# Designing a nanobody against a putative pterin-4-alpha-carbinolamine dehydratase

The target, a putative bacterial pterin-4-alpha-carbinolamine dehydratase: MNPLSRSSCEACSAGSKALSAEQCTALLQQLPGWQLSSTDGMAQLSKTYLFSNFSQALAFSNQVGSISEAQNHHPQLVTEWGKVTVRWWTHALAGLHRNDFIMAARTDDLAQHAEGLKSS

The starting nanobody, numbered sequentially along its chain: EVKLVESGGGLVQPGGSLRLSCAASGSTSPLLFMGWYRQTPGKQRDLVADITIFGQTRYGDSVKGRFTISRDNTKNTVYLQMNSLKPEDTAVYYCYGETMIFELYWGQGTQVTVSS

All structures and binding effects described here were computed rather than measured.

## Trial 1: F54L and F102P

The predicted consequence of F54L and F102P was weakened binding. The binder's F54, in CDR2, had rested against target Q63 and S66. Its F102, in CDR3, had touched target C9, I67, Q71, M103 and R106 and made a backbone hydrogen bond to S8. The variant could not be placed reliably. Both changes removed an aromatic ring, and proline also lacks a backbone NH, so either could have been responsible.

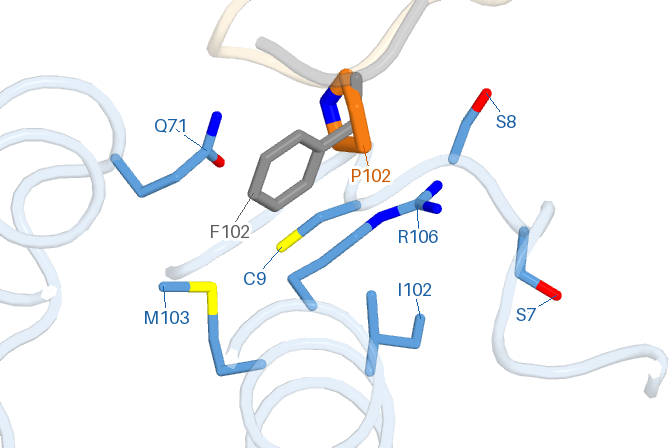
F102P overlaid on the earlier pose near target S8, C9, Q71, M103 and R106, with the old side chain gray, the new one orange and target residues blue. In every panel, a dashed line is a polar contact in that particular model; only those that persist from model to model count as bonds in the text.

## Trial 2: L32F and I51G

Once L32F and I51G were introduced, the nanobody became a weaker predicted binder. Its L32, in CDR1, had leaned on target I67, while its I51, in CDR2, had no consistent target contact. No dependable complex emerged. Phenylalanine may have crowded the interface, or glycine may have loosened CDR2.

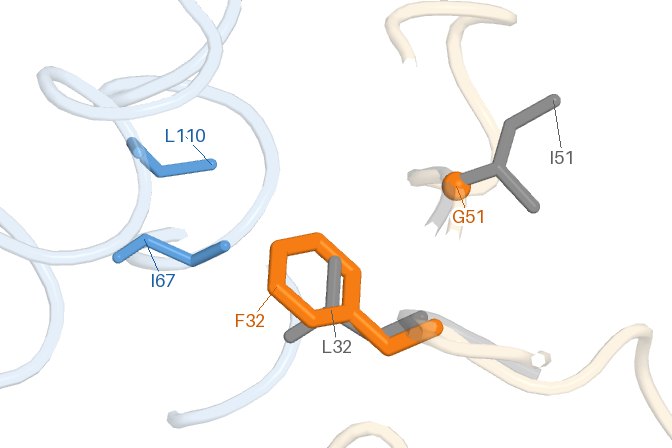
L32F and I51G with target I67 and L110.

## Trial 3: L32F and F33R

Here L32F and F33R lowered predicted binding. Next to L32 in CDR1, the binder's F33 had lain against target D109 and H113. Arginine could in principle pair with the aspartate, but the variant's position was too uncertain to show this. The loss could have come from either change.

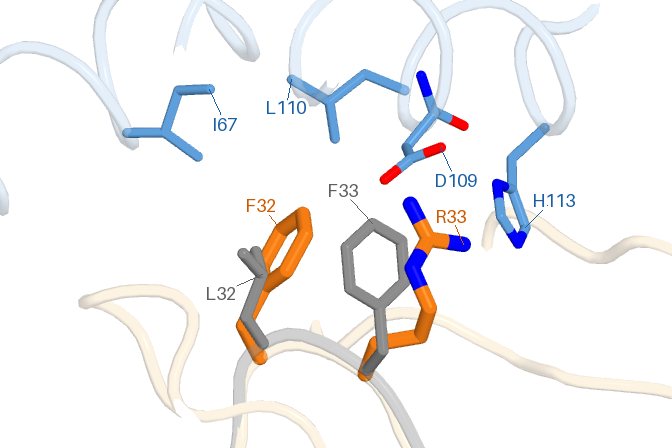
F33R and L32F overlaid on the earlier pose near target I67, D109, L110 and H113.

## Trial 4: T52Q and Q56L

The T52Q and Q56L variant looked like a worse binder in prediction than the best design so far, still the starting sequence. Both CDR2 residues had touched target H113, and Q56 had hydrogen-bonded to target Q63. The new binding mode was unresolved. Leucine's side chain cannot make that bond, and glutamine needs more room than threonine.

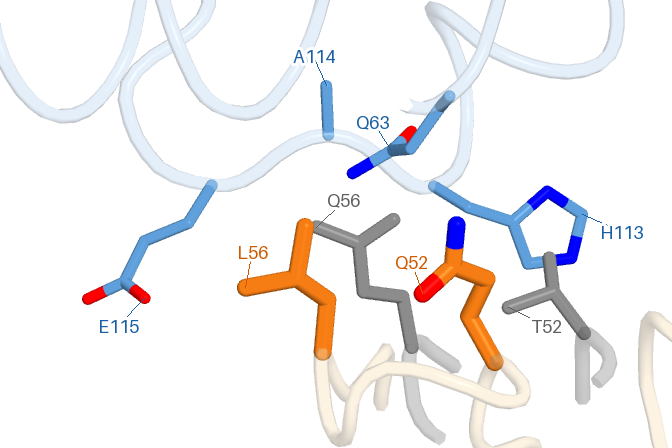
Q56L and T52Q with target Q63, H113 and E115.

## Trial 5: R58I and F102I

R58I and F102I were modeled together and appeared to impair binding. The binder's R58, in CDR2, had hydrogen-bonded to target Q112 and rested on H113. No trustworthy pose was found for the variant. The isoleucines removed a polar tip at one position and a broad ring at the other, and their effects could not be separated.

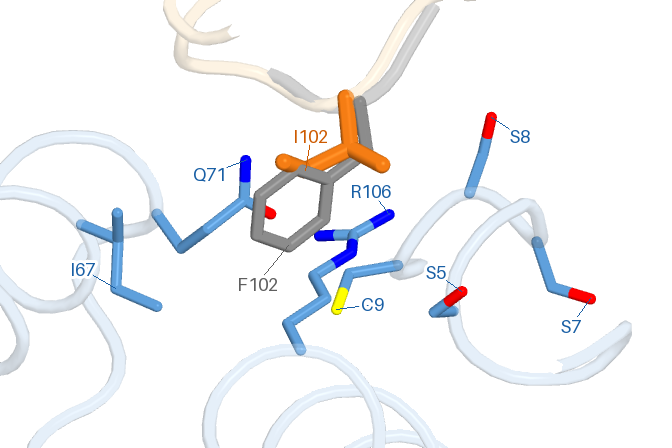
F102I with target S8, C9, I67, Q71 and R106.

## Trial 6: F54W

The predicted consequence of F54W was strengthened binding. Tryptophan kept the phenylalanine's contacts with target Q63 and S66 and also reached L110. Its larger ring system probably covered more of this helical surface. Because the change was made alone, the gain belonged to it, and W54 was carried forward.

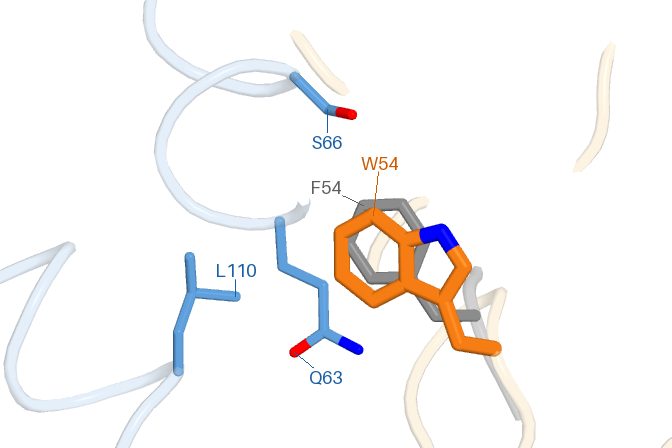
F54W with target Q63, S66 and L110.

## Trial 7: W54Q and Q56Y

With W54Q and Q56Y introduced, the nanobody became a much weaker predicted binder and had no well-defined placement. The pair removed the ring that lay over target Q63 and S66, and replaced the amide that bonded to Q63. An aromatic at binder position 56 apparently could not stand in for one at 54.

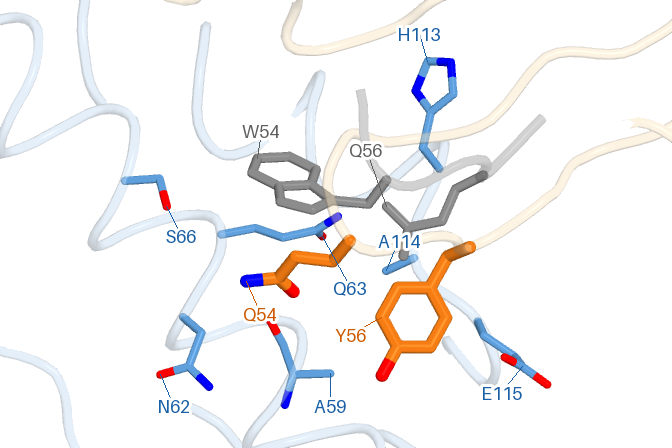
Q56Y and W54Q with target Q63, S66 and H113.

## Trial 8: L32Y and D50R

Here L32Y and D50R sharply lowered predicted binding. The binder's D50, in CDR2, had touched and hydrogen-bonded to target H113. Arginine reversed its charge and added length, while tyrosine put a bulky ring where leucine had met target I67. Either could have disrupted the fit, but the complex was too uncertain to tell.

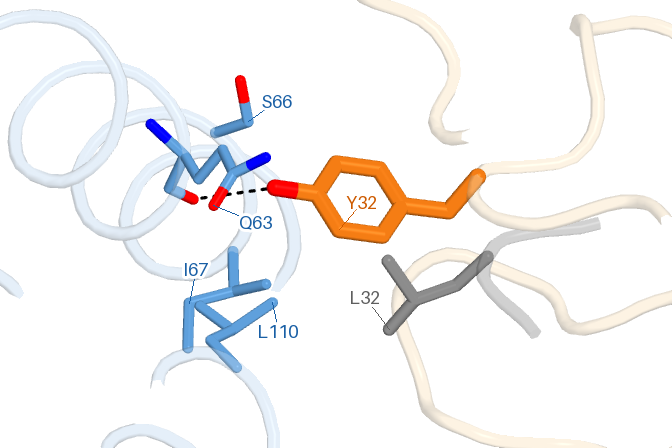
L32Y with target Q63, S66, I67 and L110.

## Trial 9: R58W and M100Y

The R58W and M100Y variant was predicted to bind about as well as the best design so far. W58 stayed against target H113 but lost the hydrogen bond to Q112. In CDR3, Y100 covered target S66, I67 and A70 as methionine had. The backbone hydrogen bond to target Q71 shifted from binder I101 to Y100, and binder F102 traded target I67 for target I102. Both sites seemed to accept aromatics, although a gain could have masked a loss. Neither change was kept.

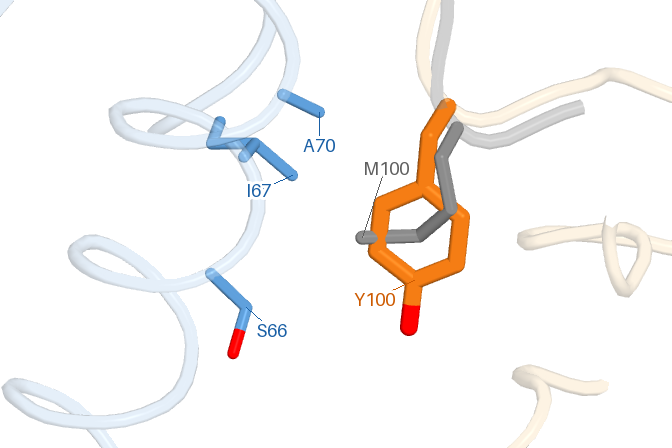
M100Y with target S66, I67 and A70.

## Trial 10: I101T

When I101T was modeled, it appeared to leave binding essentially unaffected. This CDR3 residue hydrogen-bonded to target Q71 through its backbone both before and after. A main-chain bond can survive a side-chain swap, which probably explained the tolerance. I101 was retained.

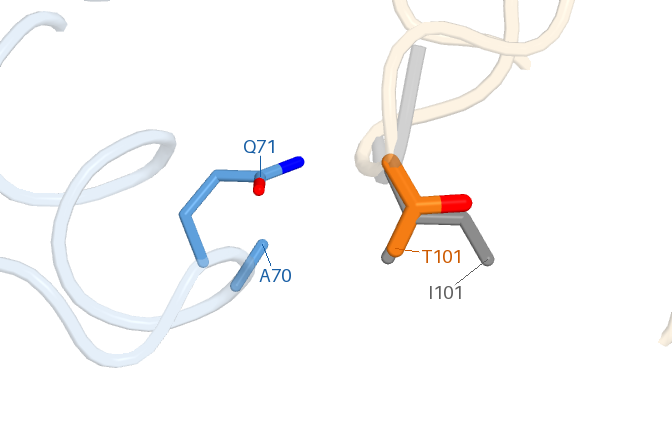
I101T with target A70 and Q71.

## Trial 11: L32Y and R58H

The predicted consequence of L32Y and R58H was greatly weakened binding, with no credible bound arrangement. Histidine may have been too short to reach target Q112, but tryptophan had lost that bond in trial 9 without an overall penalty. Suspicion therefore fell more on the ring beside target I67: every variant with an aromatic at binder position 32 had fared worse, though always alongside another change.

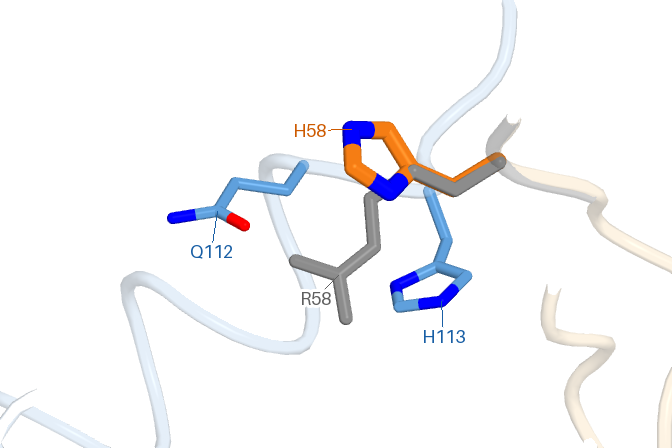
R58H overlaid on the earlier pose near target Q112 and H113.

## Trial 12: F33Y and R58K

Once F33Y and R58K were introduced, the nanobody became a much tighter predicted binder. Y33 remained against target H113 but no longer touched D109. K58 kept arginine's hydrogen bond to target Q112 and its contact with H113. Elsewhere, binder F102 settled against target S8, and binder I101 lost its backbone bond to Q71. These modest shifts did not explain so large a gain, and neither change could be credited alone. Both were carried forward.

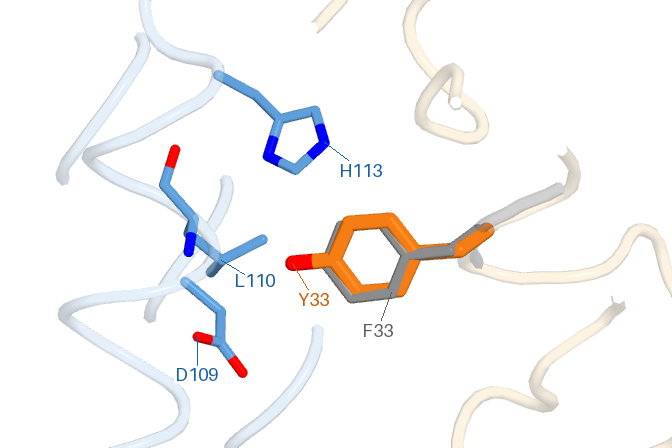
F33Y with target D109, L110 and H113.

## Trial 13: M100Q and F102W

Here M100Q and F102W greatly lowered predicted binding. Methionine had covered target S66, I67 and A70 and made a backbone bond to Q71, whereas glutamine only grazed A70 and Q71. W102 still met target Q71, M103 and R106 and added C9 and I102, but lost S8, including the backbone bond. The polar amide probably suited the I67 patch poorly, and the larger ring may have displaced the loop.

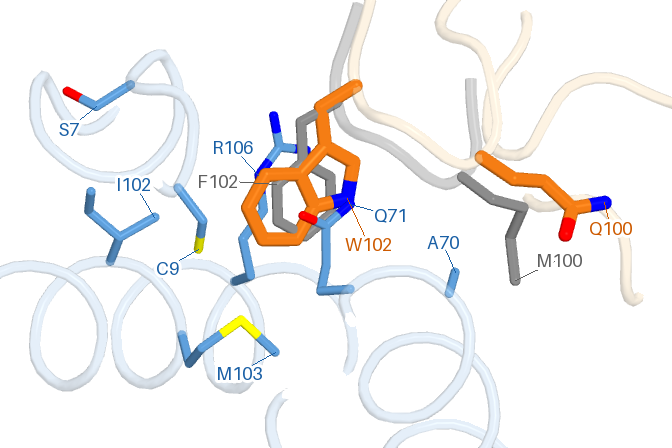
F102W and M100Q with target C9, A70, Q71, M103 and R106.

## Trial 14: W54G and K58L

The W54G and K58L variant looked, by computation, like a far worse binder than the best design so far. Glycine left no side chain to cover target Q63 and S66, and leucine could not reproduce lysine's bond to target Q112. With no reliable pose, the share of each change remained unknown.

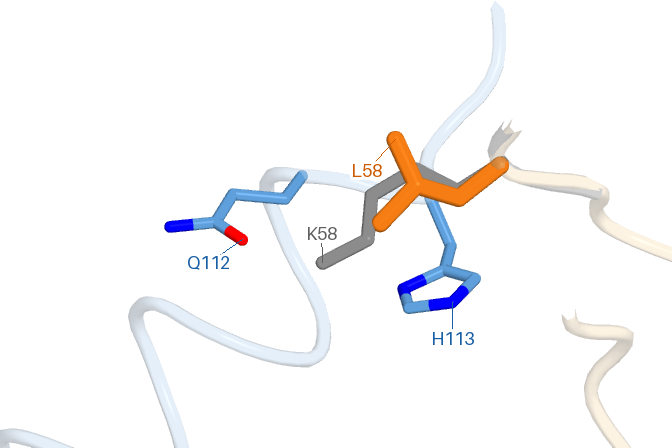
K58L overlaid on the earlier pose near target Q112 and H113.

## Trial 15: Y33D

Y33D was modeled alone and appeared to impair binding severely, leaving the nanobody without a convincing placement. Aspartate removed the ring that had rested on target H113 and brought a negative charge near target D109. Lost packing and charge repulsion were both plausible causes.

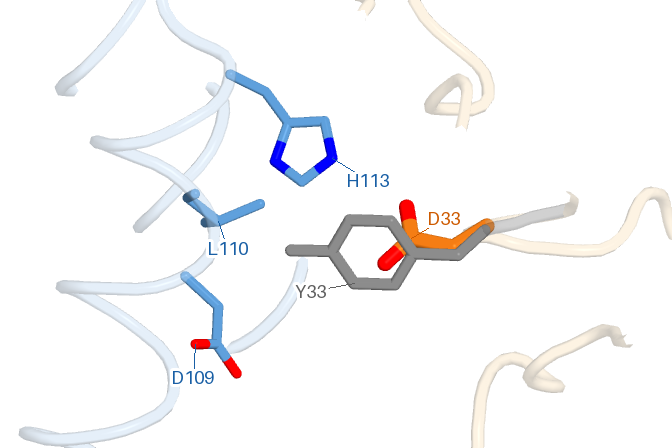
Y33D overlaid on the earlier pose near target D109, L110 and H113.

## Trial 16: M100S

The predicted consequence of M100S was weakened binding. Serine preserved the backbone hydrogen bond to target Q71 but gave up the contacts with S66, I67 and A70. Together with the tyrosine and glutamine variants, this suggested that binder position 100 needed a sizeable, largely nonpolar side chain to cover the helix.

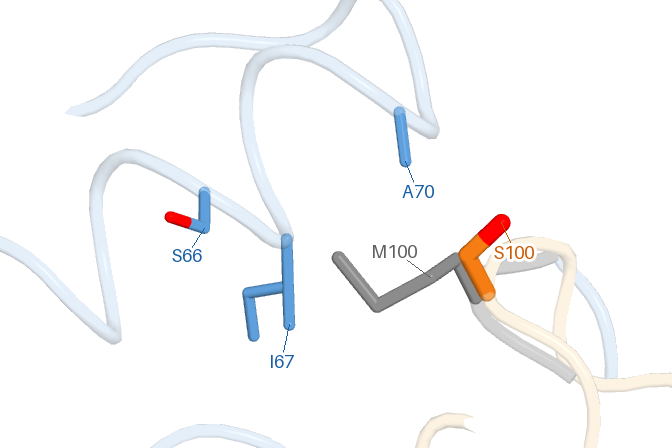
M100S with target S66, I67 and A70.

## Trial 17: W54L

With W54L introduced, the nanobody became a much weaker predicted binder, and its position on the target was uncertain. Leucine is hydrophobic but lacks the broad, flat face that tryptophan had laid over target Q63 and S66. This single change implied that size and shape mattered here beyond hydrophobicity.

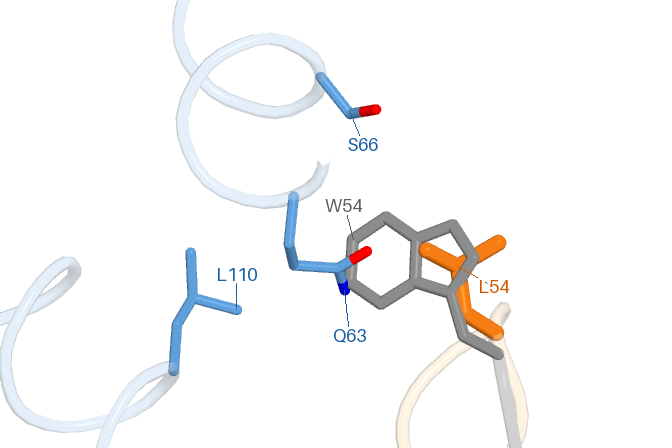
W54L with target Q63, S66 and L110.

## Trial 18: Q56N and L104S

Here Q56N and L104S raised predicted binding. The shorter N56 kept the hydrogen bond to target Q63 and the contact with H113. In CDR3, L104 had only brushed target R6, and S104 made no lasting contact. The contacts did not account for the gain, though a less flexible amide or less exposed hydrophobic surface might have helped. Both changes were carried forward.

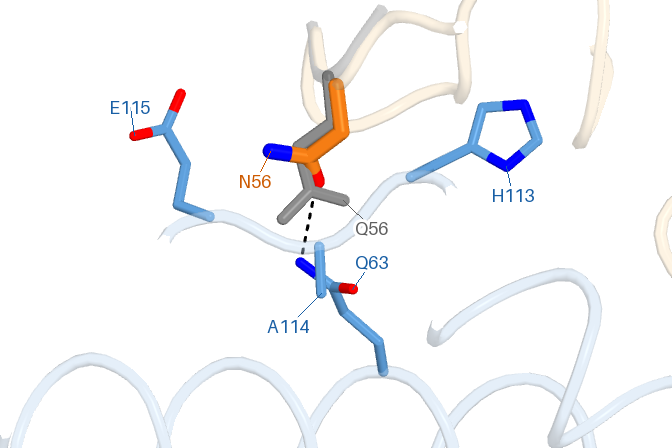
Q56N with target Q63, H113 and E115.

## Trial 19: L32M and W54F

Here L32M and W54F lowered predicted binding substantially. M32 kept the contact with target I67 and added L110. F54 touched target Q63 and S66, just like W54, which in the best design so far no longer reached L110. The contacts thus offered no clear explanation. The result agreed with the preference for tryptophan in trial 6, but methionine could also have contributed. Neither change was kept.

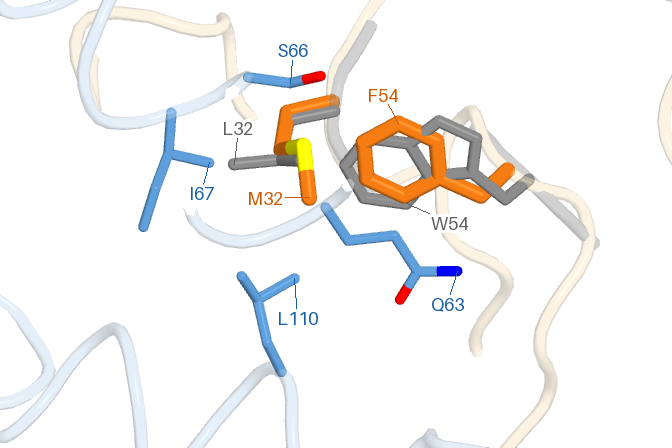
W54F and L32M with target Q63, S66, I67 and L110.

## What the target wants from a binder

The best design overall came from trial 18 and carried F33Y, F54W, Q56N, R58K and L104S. It had a confidently modeled interface and was predicted to bind far better than the starting nanobody.

Its sequence: EVKLVESGGGLVQPGGSLRLSCAASGSTSPLLYMGWYRQTPGKQRDLVADITIWGNTKYGDSVKGRFTISRDNTKNTVYLQMNSLKPEDTAVYYCYGETMIFESYWGQGTQVTVSS

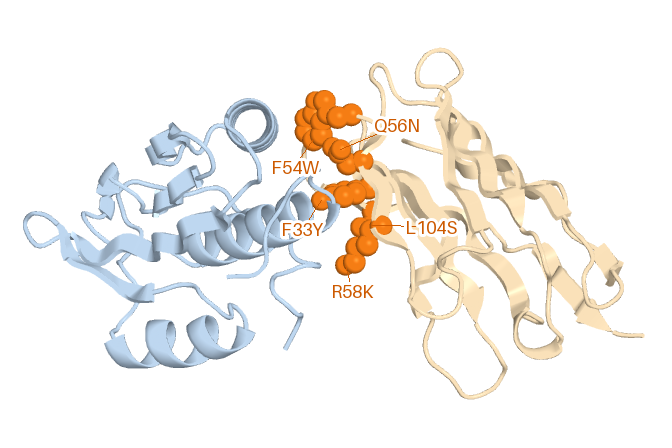
The final complex, with the target pale blue, the binder pale orange and side chains that differ from the start as orange spheres.

The predictions favored surrounding target H113 with binder Y33, D50, T52, N56 and K58. Position 33 suited an aromatic ring, while D50, N56 and K58 supplied hydrogen bonds to target H113, Q63 and Q112, respectively. The bond to Q112 seemed dispensable in one variant. Y33, N56 and K58 were each gained as part of a pair, so their individual value remained uncertain.

Along the target helix from Q63 to Q71, the predictions favored broad or nonpolar binder side chains: tryptophan at 54, leucine at 32, and methionine or possibly tyrosine at 100. Binder F102 lay against target I67, Q71, M103 and R106 while its backbone bonded to S8. Binder E98 formed a salt bridge with target R106, but was never varied.

The clearest things to avoid, each predicted from a single change, were aspartate at binder position 33, leucine at 54 and serine at 100. Aromatics at 32 and replacements for F102 also accompanied predicted losses every time, although they were tested only in pairs.